User: The target, from bacterial phosphoenolpyruvate carboxylase, is: MKLQQALGSSHPEPYREYLRDTRERLKATRHWLAEKLHGNDADDSQVIKTKDELLQPLLLCYRSLLACNLPEIANGKLLDFIYRVNSFGIELLKLDIR
The starting minibinder is: NKAQKDIDELIFDFFLIIFLLLLKKNFDYDEIPKRIKSIAKDLLSDEQLDELFKFFEKIKKKRKKRKN

Backbone model:
């Protein structure tokens, strides 16, 4: 079980990097929206503007979790969230943020 | 597990954004919590929902003081 031993103790954990990057962009998006609500301009270079900009890193995270033998985490809330973003969030995430 | 915690916080941050988007689009203030609660079903705990709604109330008070 040499291959599974390497997988079972795997570091790096790429799913953590995908999550961190996505959270930073969500924080940037939140900050941008808050500034716009106060009538200010803010940098939008890191803002998530489309559904795919959120879905793609979530799908990468999902696949990475499975590859790291963490199916309980992948198939739990993360999968449910991916479905909700895909089926429902398209209007909200595609709305003109500008 | 750290991964699960990161996922939970990511989901919470997403719903903060949805609140802000709905406010920006001038959705009915009474309808925003109802819509978020429906969308976030089983994704956020009752404690997380309560925290989210407290954040919403703070923003709503600020907007009322300005113009809304």
């Amino acid at each position: 079980m040499k291959l599974q031993q390497a997988l079972g103790s795997s570091h790096p954990e790429p799913y953590r990097e995908y999550l961190r990057d996505t959270r930073e962009r969500l924080k940037a998006t939140r900050h941008w929206l808050a500034e716009k609500l106060h009538g200010n301009d803010a940098d939008d270079s890191q803002v998530i503007k489309t559904k795919d900009e959120l879905l793609q890193p979530l799908l990468l995270c999902y696949r990475s979790l499975l590859a790291c033998n963490l199916p309980e985490i992948a198939n739990g809330k993360l999968l449910d969230f991916i479905y909700r973003v895909n089926s429902f969030g398209i209007e909200l995430l595609k709305l003109d943020i500008r | 597990n750290k991964a699960q915690k990161d996922i939970d916080e990511l989901i919470f941050d997403f719903f903060l954004i949805i609140f802000l988007l709905l406010l920006k689009k001038n959705f009915d203030y009474d309808e925003i919590p109802k819509r978020i609660k429906s969308i976030a079903k089983d994704l956020l705990s009752d404690e997380q929902l309560d925290e989210l709604f407290k954040f919403f109330e703070k923003i709503k008070k600020k907007r009322k003081k300005r113009k809304n």
Where do they meet?

Reply: The binder's first helix lies along a hydrophobic, mostly helical target surface that includes Leu26, Leu33, Phe81 and Val85, bordered by positively charged Arg23, Arg30 and Lys77. Its second helix sits by target Arg84 and Phe88. All structures and binding effects here are computed, not measured.

User: What does p.Ile17Val/p.Arg66Tyr do to the binder?

Reply: Ile17, in the first helix, rests on target Leu26, Thr29 and Arg30, while Arg66, in the third, grazes the target around His38. The variant is predicted to bind more tightly and becomes the parent, the design that further mutations build on. Val17 keeps the same partners and Tyr66 remains peripheral, so the contacts do not explain the gain.

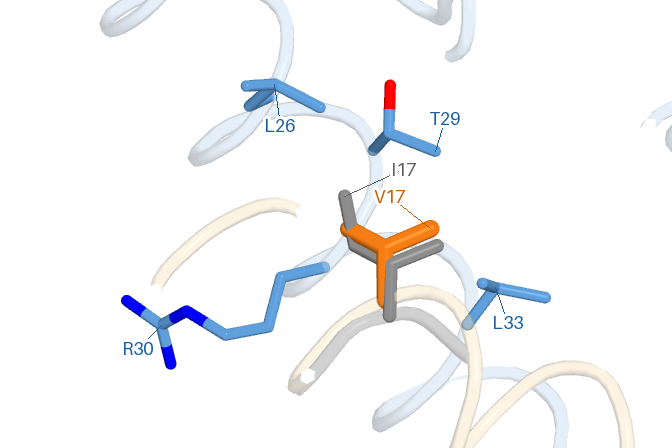
Binder p.Ile17Val, with the old side chain gray, the new one orange, and target Leu26, Thr29, Arg30 and Leu33 blue. These views use one predicted model apiece and draw its polar contacts as dashes; the text follows the consensus of the predictions, so the two can differ.

User: What about p.Asp6Val/p.Ile7Val/p.Lys24Tyr?

Reply: Asp6 skims target Leu19 and Arg23, Ile7 meets target Leu19 and Leu78, and Lys24 hydrogen-bonds to the target's Asp96 backbone. Predicted affinity falls. Both valines touch target Leu19, and Tyr24 trades the hydrogen bond for target Leu33 and Lys36. Binder Ala3 also loses target Ile73, but no single cause is isolated.

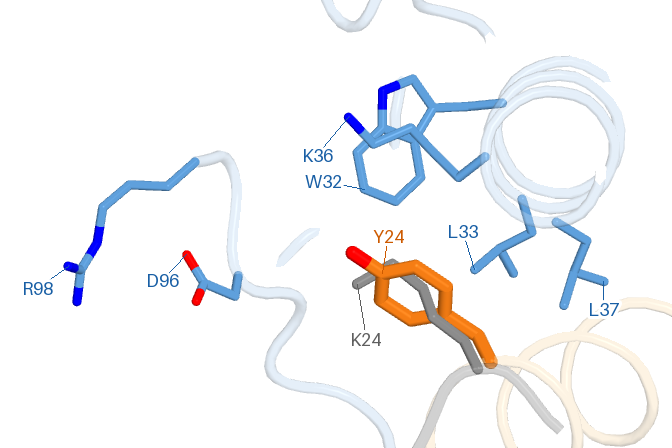
Binder p.Lys24Tyr near target Leu33, Lys36 and Asp96.

User: And p.Ala40Gln?

Reply: Ala40, in the second helix, just reaches target Arg84. Predicted affinity is about unchanged, so the parent stays. Gln40 gains a backbone hydrogen bond to that arginine as binder Lys41 loses one, possibly an even exchange.

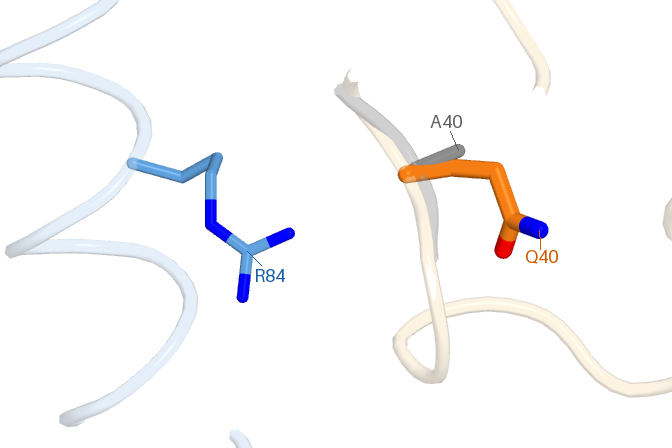
Binder p.Ala40Gln beside target Arg84.

User: How does p.Asp8Gln/p.Leu23Glu/p.Leu43Ile fare?

Reply: Asp8 forms a salt bridge with target Lys77, Leu23 touches target Leu37, and Leu43 lies against target Asp80, Phe81 and Arg84. This trial scores far below the parent. No reliable placement emerges, so new contacts are unknown. Removing a charge pair and putting a charge beside a leucine may both contribute.

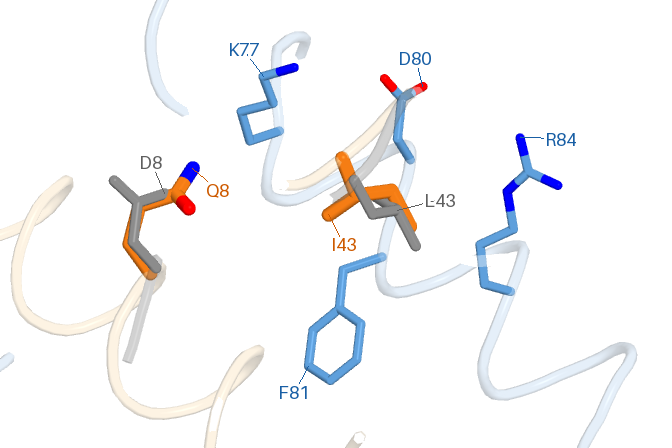
Binder p.Asp8Gln/p.Leu43Ile with target Lys77, Asp80, Phe81 and Arg84.

User: What happens with p.Leu20Tyr/p.Leu23Met?

Reply: Both leucines touch target Leu37, and Leu20 also meets target Arg30, Leu33 and Ala34. The predicted effect is negative. Met23 keeps its contact, but Tyr20 loses Leu37, and binder Ile39 and Lys41 lose backbone hydrogen bonds to target Arg84. The ring may fit less well, though it is not tested alone.

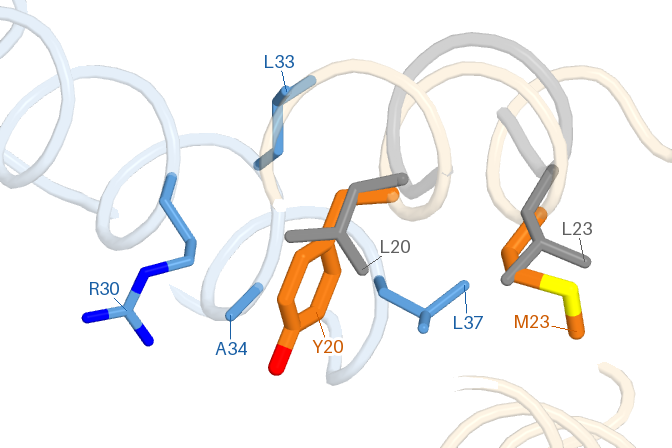
Binder p.Leu20Tyr/p.Leu23Met with target Arg30, Leu33, Ala34 and Leu37.

User: And p.Leu43Ala?

Reply: Leu43 links the second helix to target Asp80, Phe81 and Arg84. The variant is predicted to bind more weakly. Alanine reaches only Arg84, suggesting that leucine's length is needed to cover this patch.

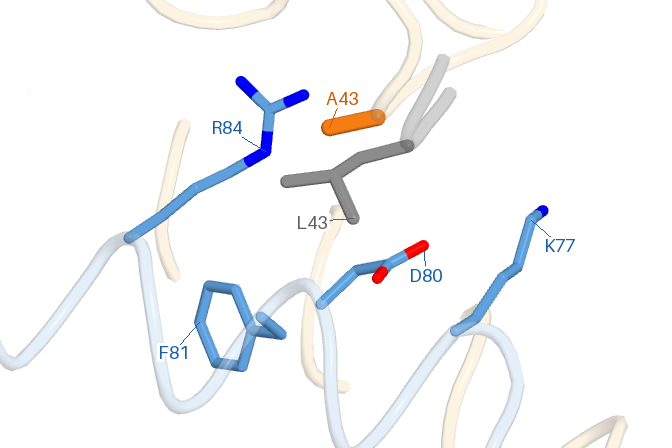
Binder p.Leu43Ala near target Asp80, Phe81 and Arg84.

User: What does p.Ala3Pro/p.Leu21Ile/p.Ile39Met do?

Reply: Ala3 touches target Tyr15 and Ile73, and Leu21 target Leu33 and Leu92. Ile39 meets target Phe88 and makes a backbone hydrogen bond to Arg84. Predicted affinity rises, making this the parent. Pro3 adds target Leu65, Ile21 swaps Leu92 for target Leu95, and Met39 swaps Phe88 for Leu92. Better hydrophobic fit is plausible, but the credit belongs to the set.

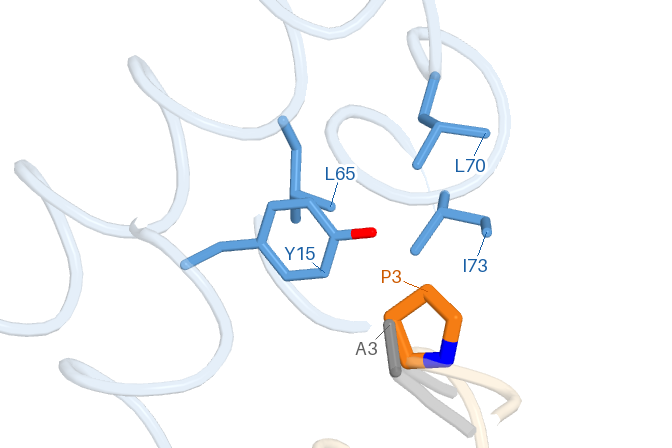
Binder p.Ala3Pro among target Tyr15, Leu65, Leu70 and Ile73.

User: How about p.Asp8Asn/p.Val17Glu/p.Arg63Gly?

Reply: Asp8 pairs with target Lys77, Val17 sits on target Leu26, Thr29 and Arg30, and Arg63 brushes target Leu37. The predicted effect is strongly negative, with no trustworthy binding arrangement. Possible causes include burying glutamate's charge, losing the salt bridge and loosening the third helix with glycine.

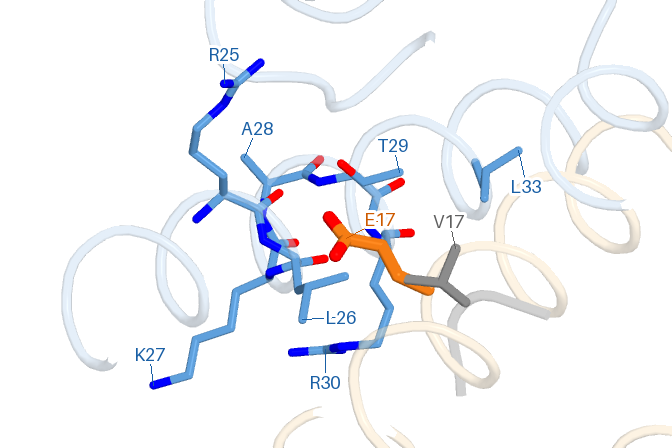
Binder p.Val17Glu, overlaid on the parent's pose, near target Leu26, Thr29 and Arg30.

User: And p.Lys24Leu?

Reply: In this parent, Lys24 leans on target Leu37. The variant is predicted to bind more tightly and is carried forward. Leu24 keeps that contact and adds target Leu33, Lys36 and Ile97. A compact, uncharged side chain probably suits this largely nonpolar corner.

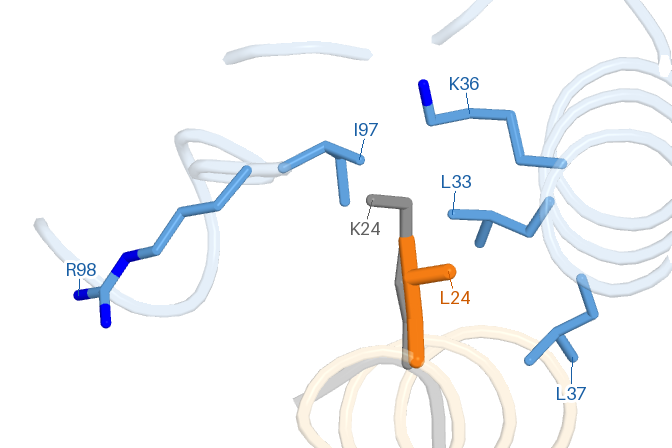
Binder p.Lys24Leu among target Leu33, Lys36, Leu37 and Ile97.

User: What comes of p.Asp13Tyr?

Reply: Asp13 forms salt bridges with target Arg23 and Arg30 and touches Leu26. The trial scores below the parent. Tyr13 lies against target Leu26, Lys27 and Arg30, but that packing apparently cannot replace a negative charge between the arginines.

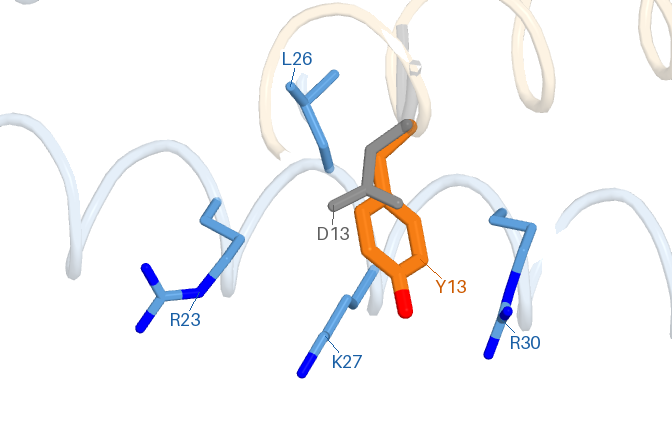
Binder p.Asp13Tyr with target Arg23, Leu26, Lys27 and Arg30.

User: What about p.Gln4Glu/p.Met39Gln/p.Lys67Leu?

Reply: Gln4 grazes target Ile73 and Lys77, Met39 now rests on target Phe81 and Arg84, and Lys67 has no lasting partner. Predicted affinity falls. Glu4 meets Ile73 and Leu67 stays free. Gln39 touches target Phe88 and makes a backbone hydrogen bond to Arg84, but leaves Phe81, which may account for part of the loss.

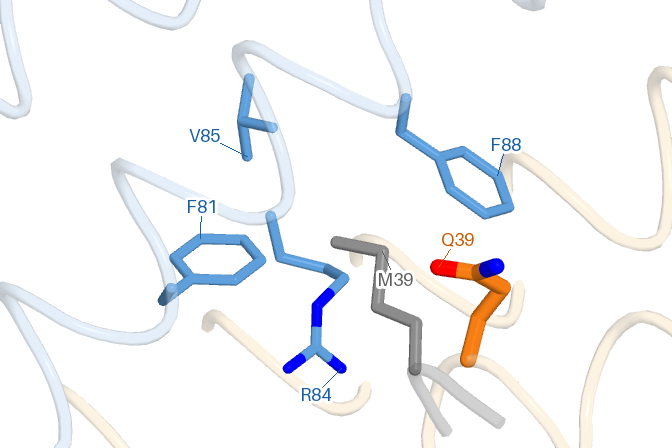
Binder p.Met39Gln near target Phe81, Arg84 and Phe88.

User: And p.Tyr66Asp?

Reply: Tyr66 has no consistent contact with the target. The variant scores level with the parent, which is retained. Asp66 finds no partner either, probably explaining the tolerance.

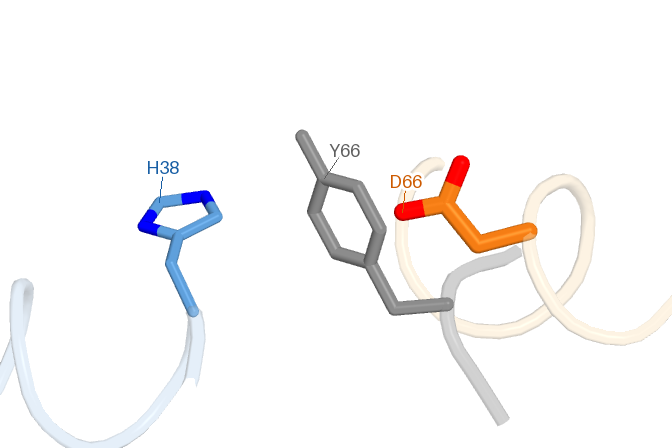
Binder p.Tyr66Asp with target His38.

User: What does p.Phe14Ala do?

Reply: Phe14 sits among target Leu54, Phe81, Val85 and Leu93. Predicted affinity falls sharply. Ala14 touches only target Leu26 and Phe81, and binder Leu10 and Ile18 lose some packing too. Removing the ring likely leaves a cavity in the middle of the interface.

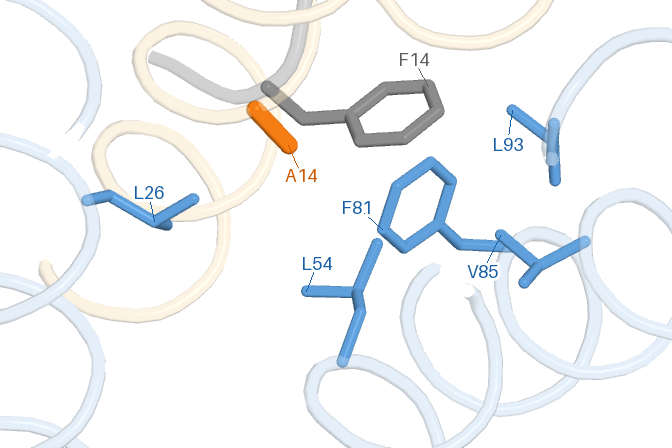
Binder p.Phe14Ala among target Leu54, Phe81, Val85 and Leu93.

User: And p.Leu10Ala/p.Phe14Tyr?

Reply: Leu10 touches target Thr22, Arg23, Leu26, Leu58 and Phe81, a helical turn from Phe14 in its hydrophobic pocket. The variant is predicted to bind more weakly. Ala10 retains only Arg23, while Tyr14 loses target Leu93 and hydrogen-bonds to the target's Gly89 backbone. Lost packing or the cost of burying a hydroxyl could be responsible.

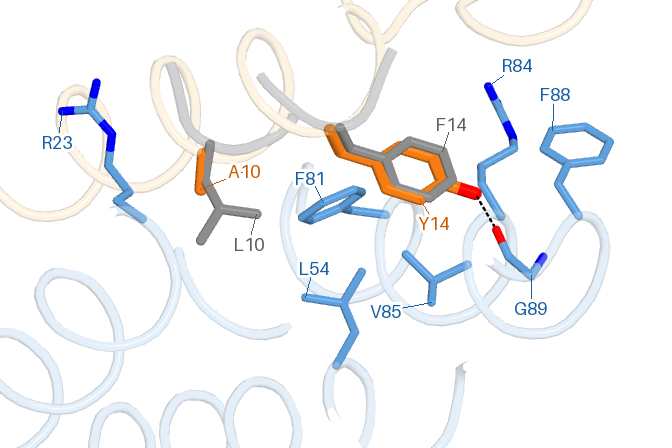
Binder p.Leu10Ala/p.Phe14Tyr with target Arg23, Phe81 and Gly89.

User: How does p.Met39Trp fare?

Reply: Met39 lies on target Phe81 and Arg84. The predicted effect is negative. Trp39 keeps Arg84 and reaches target Val85 and Phe88, yet misses Phe81. A rigid ring may be unable to settle where flexible methionine does.

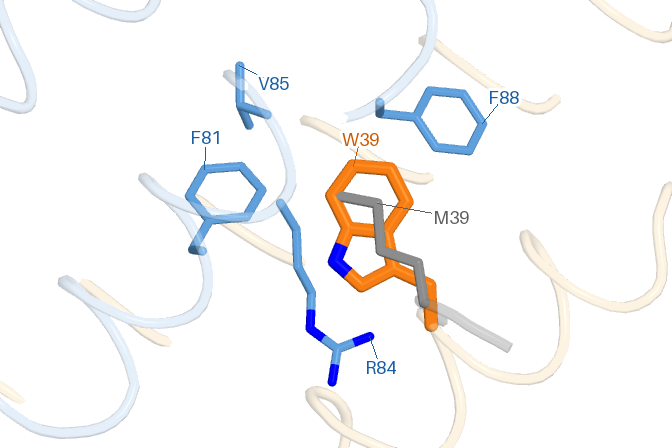
Binder p.Met39Trp near target Phe81, Arg84, Val85 and Phe88.

User: What about p.Phe14Tyr/p.Met39Gln/p.Ile59Gln?

Reply: Phe14 and Met39 both meet target Phe81 and its surroundings, while Ile59 skims target Leu37. This variant is predicted to bind far more weakly. Tyr14 again exchanges target Leu93 for the Gly89 bond, Gln39 again leaves Phe81, and Gln59 stays marginal. Added polarity at several nonpolar positions may compound the cost.

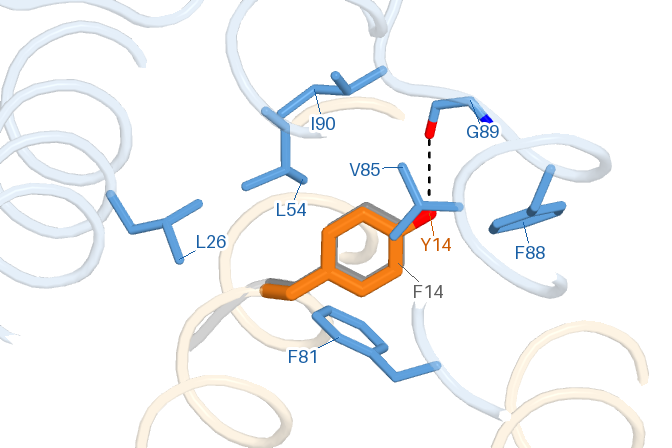
Binder p.Phe14Tyr among target Leu54, Phe81, Val85 and Gly89.

User: And p.Asn1Ser?

Reply: Asn1, at the binder's tip, hardly reaches target Arg16. The predicted effect is neutral, and the parent stands. Ser1 makes a backbone hydrogen bond to that arginine, perhaps too exposed to water to matter.

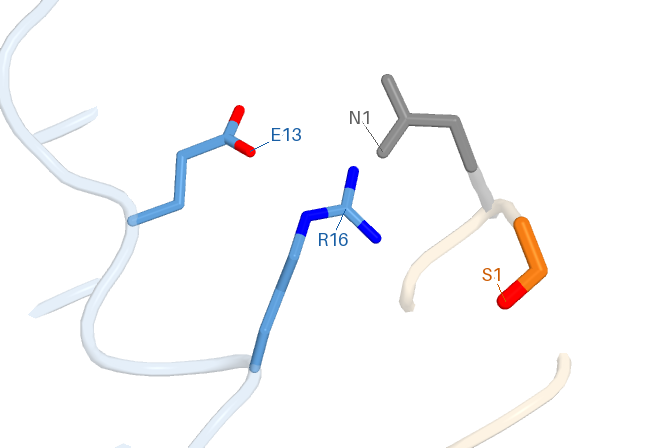
Binder p.Asn1Ser near target Glu13 and Arg16.

User: What happens with p.Leu16Gln/p.Arg63His?

Reply: Leu16 rests on target Arg30, and Arg63 on target Leu37. Predicted affinity holds about steady, so neither mutation is kept. Both contacts persist, and Gln16 adds a hydrogen bond to Arg30. Packing lost by binder Ile36 and Met39 may offset any gain.

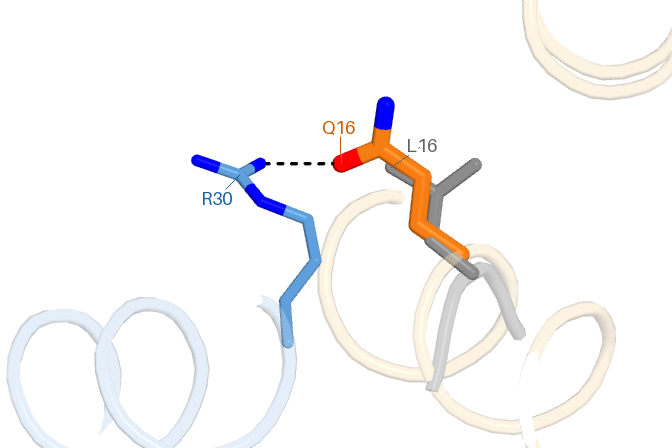
Binder p.Leu16Gln beside target Arg30.

User: Which design is best overall?

Reply: The one carrying p.Ala3Pro/p.Ile17Val/p.Leu21Ile/p.Lys24Leu/p.Ile39Met/p.Arg66Tyr, which is predicted to bind far more tightly than the start: NKPQKDIDELIFDFFLVIFLILLLKNFDYDEIPKRIKSMAKDLLSDEQLDELFKFFEKIKKKRKKYKN

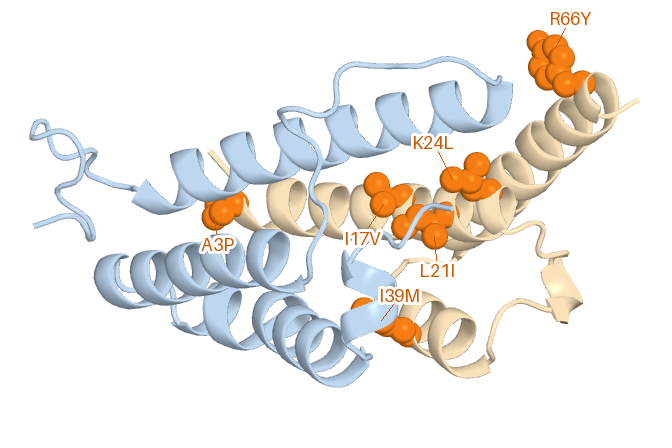
The final complex, with the target pale blue, the binder pale orange and side chains that differ from the start as orange spheres.

User: What does this target want from a binder?

Reply: The predictions favor a hydrophobic stripe along the binder's first helix, centered on Phe14 against target Phe81 and Val85. Binder Leu10, Val17, Leu20 and Ile21 continue it, and leucine is preferred to lysine at 24. Beside the stripe, they favor acidic residues facing positive charges: Asp13 between target Arg23 and Arg30, and possibly Asp8 by target Lys77. On the second helix, they favor flexible, nonpolar Met39 and a full-sized Leu43 over target Phe81 and Arg84.

They disfavor alanine at binder positions 14 and 43, tyrosine at 13 and tryptophan at 39. Combined mutations also caution, less directly, against shrinking Leu10 or adding polarity at 14, 17 or 39. Peripheral positions 1 and 66 appear tolerant, and a new hydrogen bond does not by itself promise tighter predicted binding.